# Editing a minibinder against a putative restriction endonuclease domain

The starting design is a 71-residue minibinder modelled against a putative restriction endonuclease domain-containing protein from Oscillatoriophycideae. All structures here are computed, and every verdict on binding is a prediction drawn from them, not a measurement.

Target: MTVVEIKFESWQLSDEQFFQLCQDNRDLRLERNAKGDLIIMPPTGGKTGNSNAGITAQLWLWNNLHKLGVVFDSSTGFKLPNGADRSPDAAWIPLEKWQALTPQQKERFLPLSPDFVIELMSPSDSLETTRKKMQEYLGFAEKVIEKYRSLNQ

Starting design: MKITPEDLEKKFEAFEATAEVARQQKVSAPIALKYGDKVQYLEQIVEDNKYRNRTFDDDGELLEEEEVEVQ

In silico complex, binder last:
Amino acid sequence: MTVVEIKFESWQLSDEQFFQLCQDNRDLRLERNAKGDLIIMPPTGGKTGNSNAGITAQLWLWNNLHKLGVVFDSSTGFKLPNGADRSPDAAWIPLEKWQALTPQQKERFLPLSPDFVIELMSPSDSLETTRKKMQEYLGFAEKVIEKYRSLNQ
Amino acid sequence: MKITPEDLEKKFEAFEATAEVARQQKVSAPIALKYGDKVQYLEQIVEDNKYRNRTFDDDGELLEEEEVEVQ
């Protein structure tokens, strides 16, 4: 099963409509790119799921020891500054960012980029696509994006 | 804006711990960490039971490149 991309060129889902779509389809892994296209991802394979569990557990244990922030698993949605809605494989934000959110914001997709992001690559994933996704999370300058491309081109 | 040396050290502990899990599982797992206004990005890519690790700053400068054996 592959990633499915549904284009939204002539009309767009609002943020509320996208959230409701996700709530109505809790078994689906849904994202949106910055252009507003809907991305439907397949369930994770066993090896990737096992690795994700281990990575998330180590991040959580580290955070539990230091109490510096909040850890999130791969089911958590983040509304990024570029307009995308992404669910990184594991993420962390500092405690002050968590405490600055309203109770309502904590119950929905988080309107921020995480400060710590991990993306697991399956064999079918491209490094170029993954780099673009990592840049989306962190809001790198365009100069950084171009430099990453040239190192593998 | 300012990050104490202790805060930075703790954040790099998380970085190292999660990277080690990925290495033991033989999975490529890029990791990004924001500290202050800066970003450090690790590209950890599996190649023939070795990891090629590239660390970049927020200007895209390559800070470090190494190969790490998987035990």
């Amino acid at each position: 099963m592959t990633v499915v991309e549904i284009k939204f060129e002539s009309w767009q889902l609002s943020d509320e409509q996208f959230f409701q779509l996700c709530q109505d389809n809790r078994d689906l892994r849904l994202e949106r790119n910055a252009k507003g296209d809907l991305i439907i991802m397949p369930p994770t394979g066993g090896k990737t799921g096992n690795s994700n569990a281990g990575i998330t557990a180590q991040l959580w244990l580290w955070n539990n020891l230091h109490k510096l922030g909040v850890v999130f698993d791969s089911s958590t949605g983040f509304k990024l500054p570029n307009g995308a809605d992404r669910s990184p494989d594991a993420a962390w934000i500092p405690l002050e960012k968590w405490q600055a959110l309203t109770p309502q914001q904590k119950e929905r997709f988080l309107p921020l980029s995480p400060d710590f992001v991990i993306e697991l690559m399956s064999p079918s994933d491209s490094l170029e696509t993954t780099r673009k996704k990592m840049q989306e999370y962190l809001g790198f300058a365009e100069k950084v994006i171009e430099k990453y491309r040239s190192l593998n081109q | 804006m300012k990050i104490t040396p202790e805060d930075l050290e703790k954040k790099f502990e998380a970085f190292e711990a999660t990277a080690e899990v990925a290495r033991q599982q033989k999975v490529s797992a890029p990791i990004a960490l924001k500290y202050g206004d800066k970003v450090q990005y690790l590209e950890q890519i599996v190649e023939d039971n070795k990891y090629r690790n590239r660390t970049f700053d927020d200007d895209g400068e390559l800070l470090e490149e190494e190969e790490v054996e998987v035990q």

The binder's first helix lies across the target's Ile55, Trp62 and Phe116. Its first strand and the preceding loop pair with the target's backbone from Asp115 to Met121, while its later strands face target helices bearing Met134, Leu138 and Tyr148. Each round edits the baseline, the best binder so far, and is compared with it.

## Round 1: Lys10→Thr and Phe56→Ala

What happens when two binder side chains shrink together? Lys10, in the first helix, touches the target's His66 and Leu68 and makes a backbone hydrogen bond to Trp62. Phe56, in the third strand, rests on target Tyr148.

The pair is strongly disfavored by the calculation and is dropped. No reliable pose emerges, and either edit could be responsible.

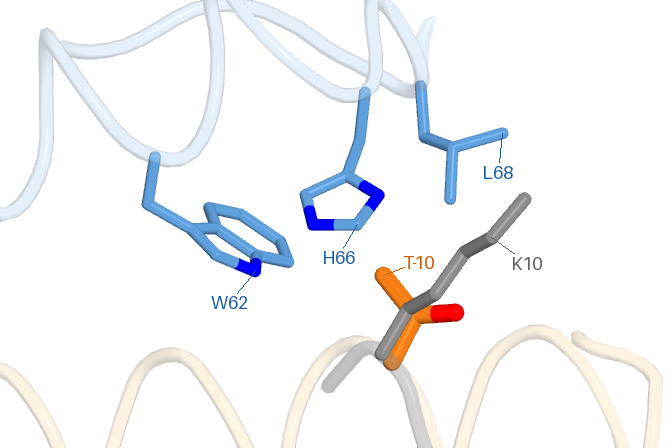
Lys10→Thr beside target Trp62, His66 and Leu68, with the old side chain gray, the new one orange and target residues blue. Each close-up shows one of several predicted models, with close polar atoms joined by dashes; the text counts only contacts that most of the models share.

## Round 2: Phe56→Met

Can flexible methionine replace the ring that Phe56 sets against target Tyr148?

Predicted affinity falls sharply, again without a trustworthy pose, so Phe56 stays. Both variants lacking the ring fare badly, which suggests that its flat, rigid shape supports the interface or the binder's own fold.

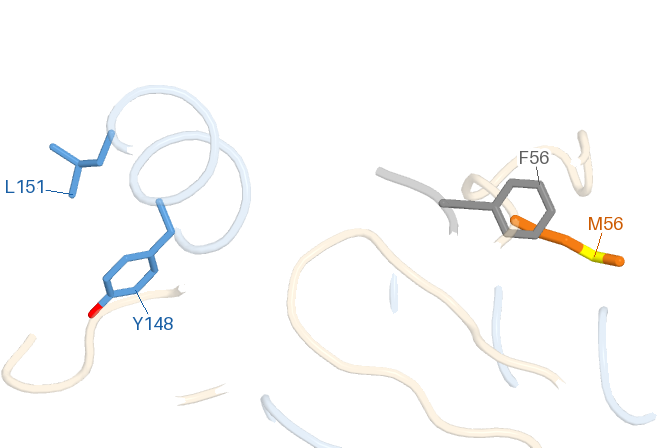
Phe56→Met near target Tyr148 and Leu151.

## Round 3: Ser28→Asp

How does a negative charge fare in the loop before the first strand? Ser28 lies against target Met121, and their backbones share a hydrogen bond.

This variant is expected to be a much weaker binder and is set aside. It cannot be placed with confidence. One possibility is that a carboxylate is costly to shield from water so close to the paired backbones.

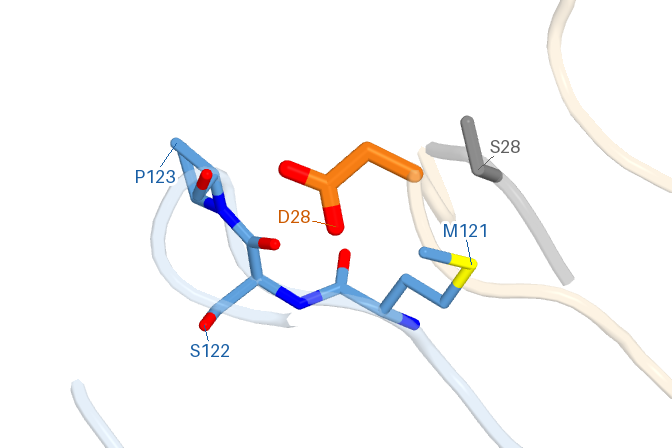
Ser28→Asp, laid onto the earlier design's pose, near target Met121, Ser122 and Pro123.

## Round 4: Ala22→Leu

What does extra bulk do at Ala22, a first-helix residue that only grazes target Ile55?

The edit is predicted to impair binding, and alanine remains. Leucine does settle against Ile55, so the contacts do not explain the decline. The larger side chain may disturb how the helix sits.

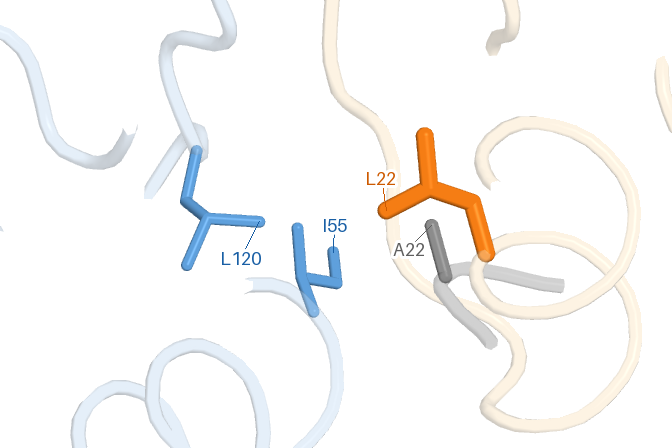
Ala22→Leu beside target Ile55 and Leu120.

## Round 5: Lys11→Arg

Does it matter which positive side chain occupies this first-helix position, where Lys11 leans on target Trp92?

Arginine is favored by the calculation and joins the baseline. It keeps the Trp92 contact and adds a salt bridge to target Asp115. Its long reach and broad guanidinium group probably let it serve an aromatic ring and a carboxylate at once.

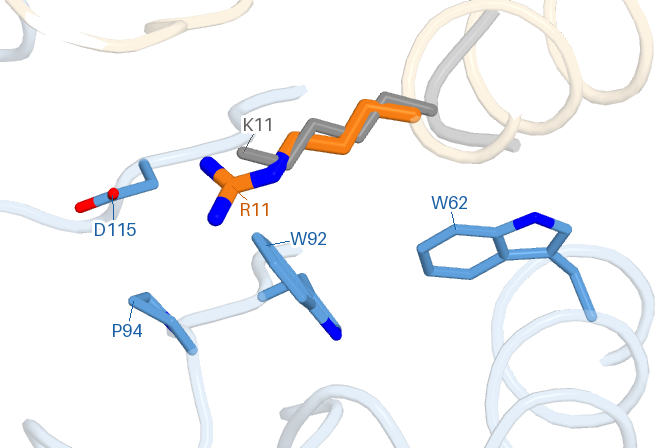
Lys11→Arg among target Trp62, Trp92, Pro94 and Asp115.

## Round 6: Pro30→Ile

What follows from exchanging the first strand's proline for isoleucine? Pro30 pairs with the backbone of target Glu119 and touches Met121, Thr130 and Met134.

Predicted affinity rises, and Ile30 is carried forward with Arg11. The backbone bond survives, as do the contacts with Thr130 and Met134, while the side chain trades Met121 for target Leu127 and Arg131. The likely benefit is a larger nonpolar group reaching along the target helix, on a backbone better suited to a strand than proline's.

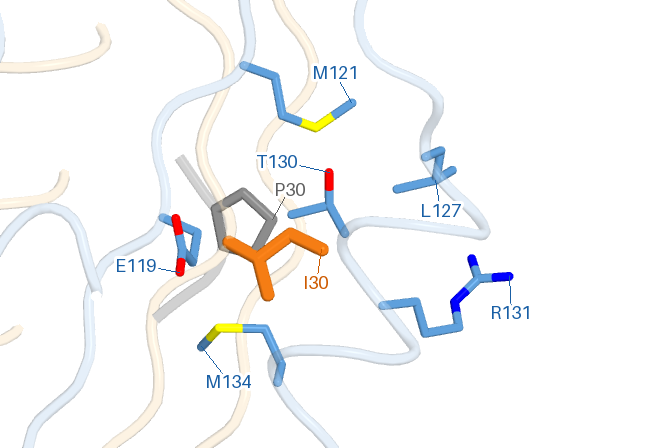
Pro30→Ile with target Glu119, Met121, Leu127, Thr130, Arg131 and Met134.

## Round 7: Val39→Ile

Does one more carbon matter in the second strand, where Val39 meets target Leu138 and Phe140?

The calculation rates the two about equally, so valine stays. Isoleucine touches the same pair, suggesting that valine already covers this hydrophobic patch adequately.

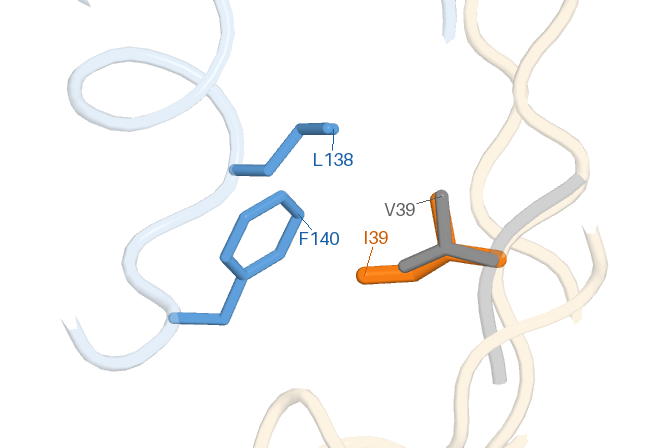
Val39→Ile against target Leu138 and Phe140.

## Round 8: Val21→Leu

How does leucine compare with Val21, which lies in the first helix against target Gly54, Ile55 and Gln58?

Predicted binding hardly moves, and the edit is not kept. Leucine has the same neighbors. Although it generally suits helices better than valine, it seems to find little more to grip here.

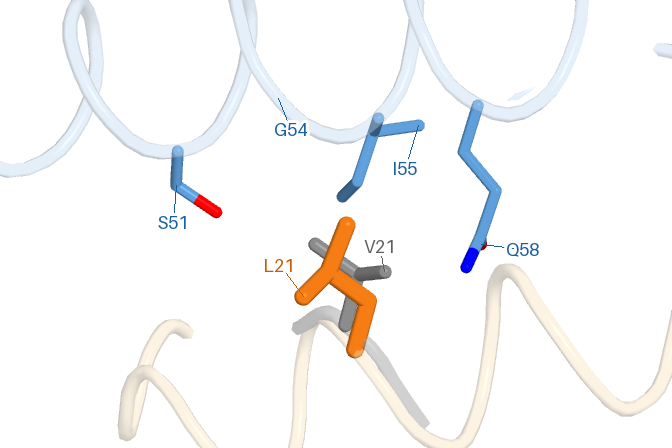
Val21→Leu near target Ser51, Gly54, Ile55 and Gln58.

## Round 9: Ser28→Ala

What if Ser28, whose backbone bonds to target Met121, simply loses its hydroxyl?

Alanine is inferior by the score, leaving serine in place. The backbone bond persists, so the contacts offer no clear cause. Since aspartate also fares poorly, serine's small, neutral hydroxyl may help shape the loop.

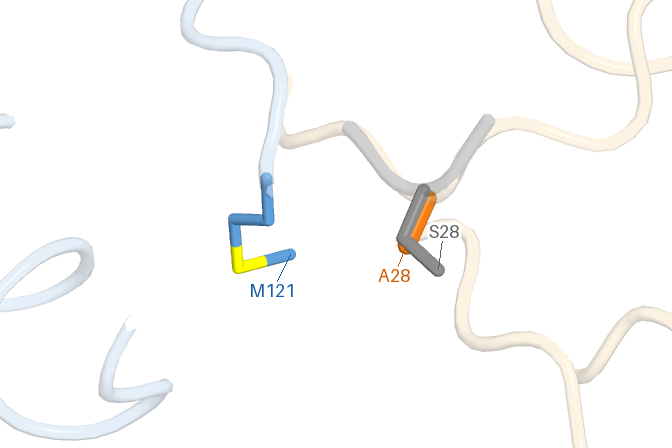
Ser28→Ala beside target Met121.

## Round 10: Glu61→Phe

What does an aromatic ring do in the loop after the third strand? In the baseline, Glu61 only brushes target Tyr148.

Predicted affinity is essentially unchanged, and glutamate is retained. Phenylalanine lies against target Lys143, but a contact at this edge, probably quite exposed, appears to be worth little.

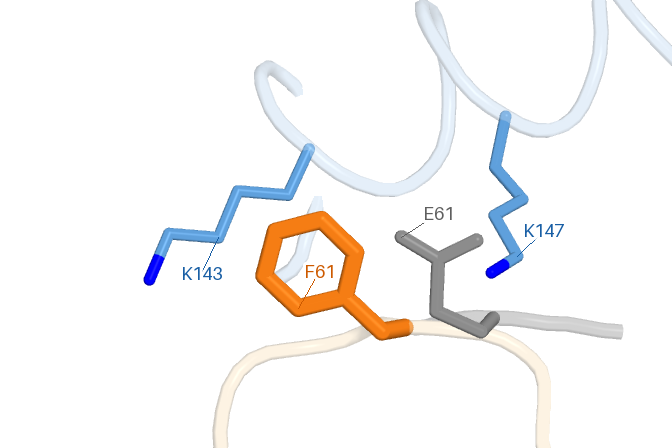
Glu61→Phe near target Lys143 and Lys147, with the old binder laid onto the new pose.

## Round 11: Thr18→Met and Val21→Glu

How do two edits on the same helix face combine? Thr18 touches target Ile55 and Ile118, and Val21 touches Gly54, Ile55 and Gln58.

Together they are neither favored nor disfavored by the calculation, and neither is adopted. Methionine extends its reach to target Gln58, Leu59 and Phe116, while glutamate keeps valine's partners. Better packing might be offset by placing a charge near Ile55, or both edits might be neutral.

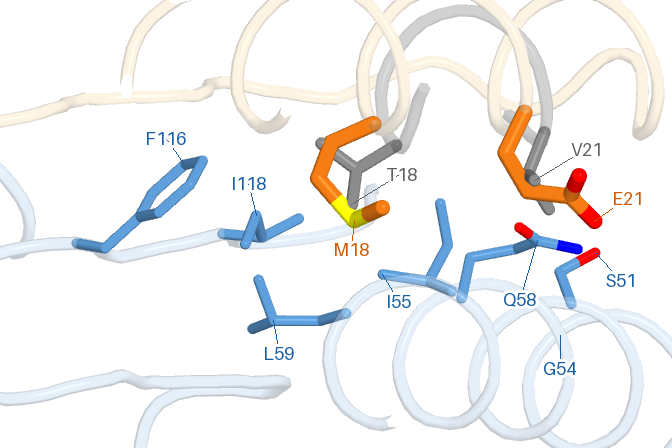
Thr18→Met and Val21→Glu facing target Ser51, Gly54, Ile55, Gln58, Leu59, Phe116 and Ile118.

## Round 12: Ile30→Phe

How does a ring compare with Ile30, which bonds to the backbone of target Glu119 and contacts Leu127, Thr130, Arg131 and Met134?

The variant is expected to bind about as well, so isoleucine stays. Phenylalanine preserves the backbone bond and exchanges Arg131 for target Met121. Both residues reach Leu127, which proline does not, so the site seems to reward a sizable hydrophobic residue without demanding one shape.

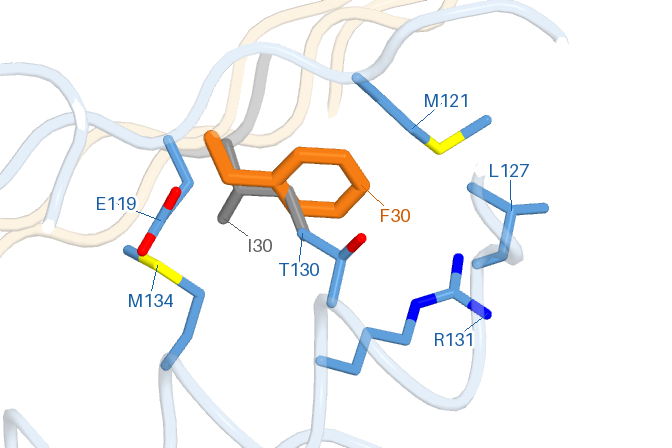
Ile30→Phe with target Glu119, Met121, Leu127, Thr130, Arg131 and Met134.

## Round 13: Gln25→Arg

What does a longer, charged side chain do at the end of the first helix, where Gln25 touches target Ser51?

Predicted binding stays level, and the baseline keeps glutamine. Arginine holds the Ser51 contact and adds hydrogen bonds to target Asn50, including its backbone. Such bonds may merely replace those the same groups would make with water.

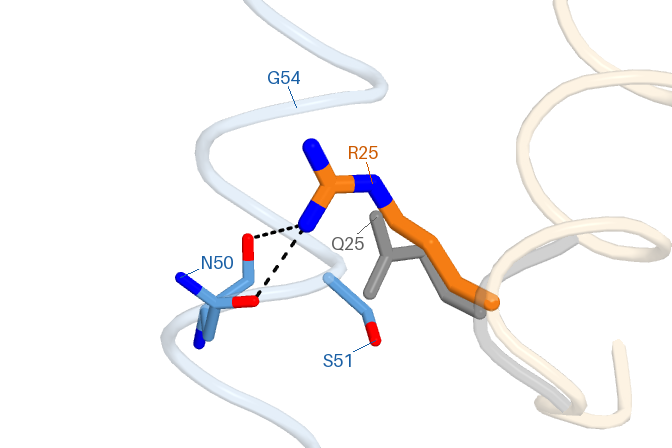
Gln25→Arg near target Asn50, Ser51 and Gly54.

## Round 14: Lys10→Ala and Ala32→Val

What comes of trimming one residue while enlarging another? Lys10 touches target Trp62, His66 and Leu68, with a backbone hydrogen bond to Trp62. Ala32, in the first strand, pairs with the backbone of target Val117 and touches Leu138.

The combination is predicted to improve binding, and both edits enter the baseline. Ala10 gives up only Leu68, while Val32 keeps its earlier contacts and adds target Met134. Valine suits strands and may fill this hydrophobic space better, and alanine suits helices, but neither edit is tested alone and the credit cannot be divided.

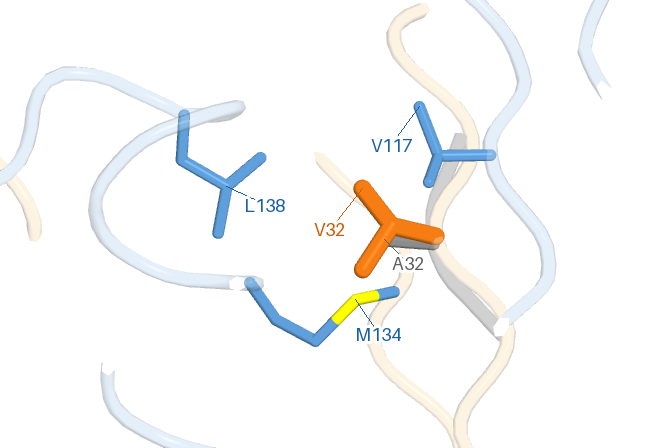
Ala32→Val with target Val117, Met134 and Leu138.

## Round 15: Ser28→Asp

How does aspartate fare on the updated baseline, where Ser28 still lies against target Met121 and bonds to its backbone?

It is far inferior by the score and is discarded. This time there is a pose, and both links to Met121 remain. Farther away, binder Phe56 loses target Phe140, binder Leu62 loses Tyr148, and binder Arg54 approaches the like-charged Arg131. The local contacts do not explain the drop, but a loop altered by losing serine could shift the binder's seating.

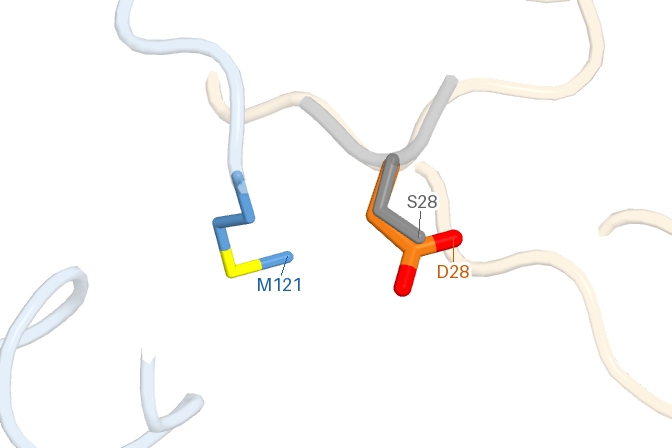
Ser28→Asp beside target Met121.

## Round 16: Lys34→Leu

What happens if the end of the first strand turns hydrophobic? Lys34 pairs with the backbone of target Asp115, touches Asp115 and Leu138, and hydrogen-bonds to the backbone of Tyr137.

The edit is predicted to impair binding severely, so lysine stays. Leucine retains the Asp115 pairing and meets target Phe140, but loses Leu138 and the bond to Tyr137. Binder Val39 and Phe56 both lose Phe140. Lysine's polar tip probably helps secure this edge, whereas leucine may displace its neighbors.

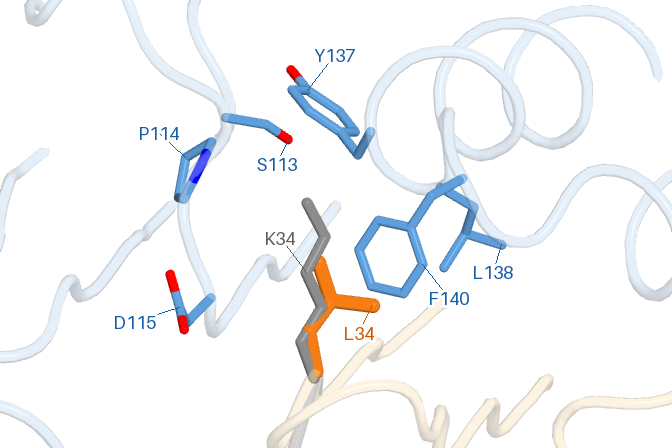
Lys34→Leu among target Ser113, Pro114, Asp115, Tyr137, Leu138 and Phe140.

## The resulting design

The best design overall carries Lys10→Ala, Lys11→Arg, Pro30→Ile and Ala32→Val. It is expected to be a much stronger binder than the start, and its interface is modelled with confidence. Two contacts seen earlier, from Arg11 to target Asp115 and from Ile30 to target Leu127, are absent from this last model, so those explanations remain tentative.

Final design: MKITPEDLEARFEAFEATAEVARQQKVSAIIVLKYGDKVQYLEQIVEDNKYRNRTFDDDGELLEEEEVEVQ

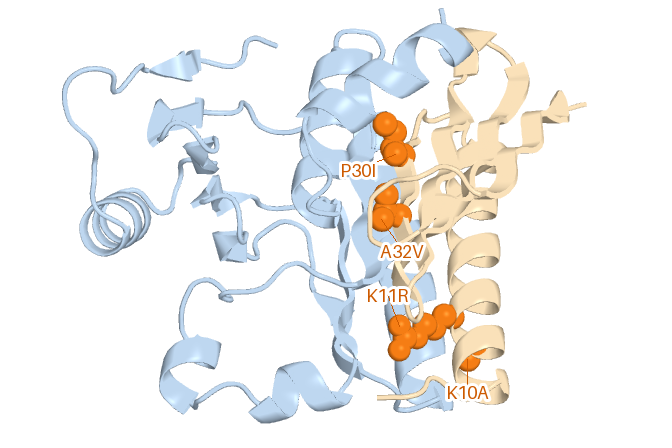
The final complex, with the target pale blue, the binder pale orange and the side chains that differ from the start as orange spheres.

## What this target wants from a binder

The predictions favor a binder that pairs with the target's edge strand, using the backbones of binder residues 28, 30, 32 and 34 to meet target Met121, Glu119, Val117 and Asp115. Along this stretch they prefer serine at 28, isoleucine or phenylalanine at 30 facing target Thr130 and Met134, and lysine at 34 reaching target Tyr137. Valine at 32 is favored together with alanine at 10.

Around that core, they favor arginine at binder position 11 against target Trp92, and phenylalanine at 56 against Tyr148. Binder Ala14, Phe15, Ile31 and Leu33 cover target Phe116, though no round tests them. Either valine or isoleucine serves at 39, and the edits tried at 18, 21, 25 and 61 make little predicted difference.

The calculations argue against aspartate or alanine at 28, leucine at 22 or 34, and giving up the ring at 56. Extra contacts alone do not reliably raise predicted affinity, especially at the edges of the interface.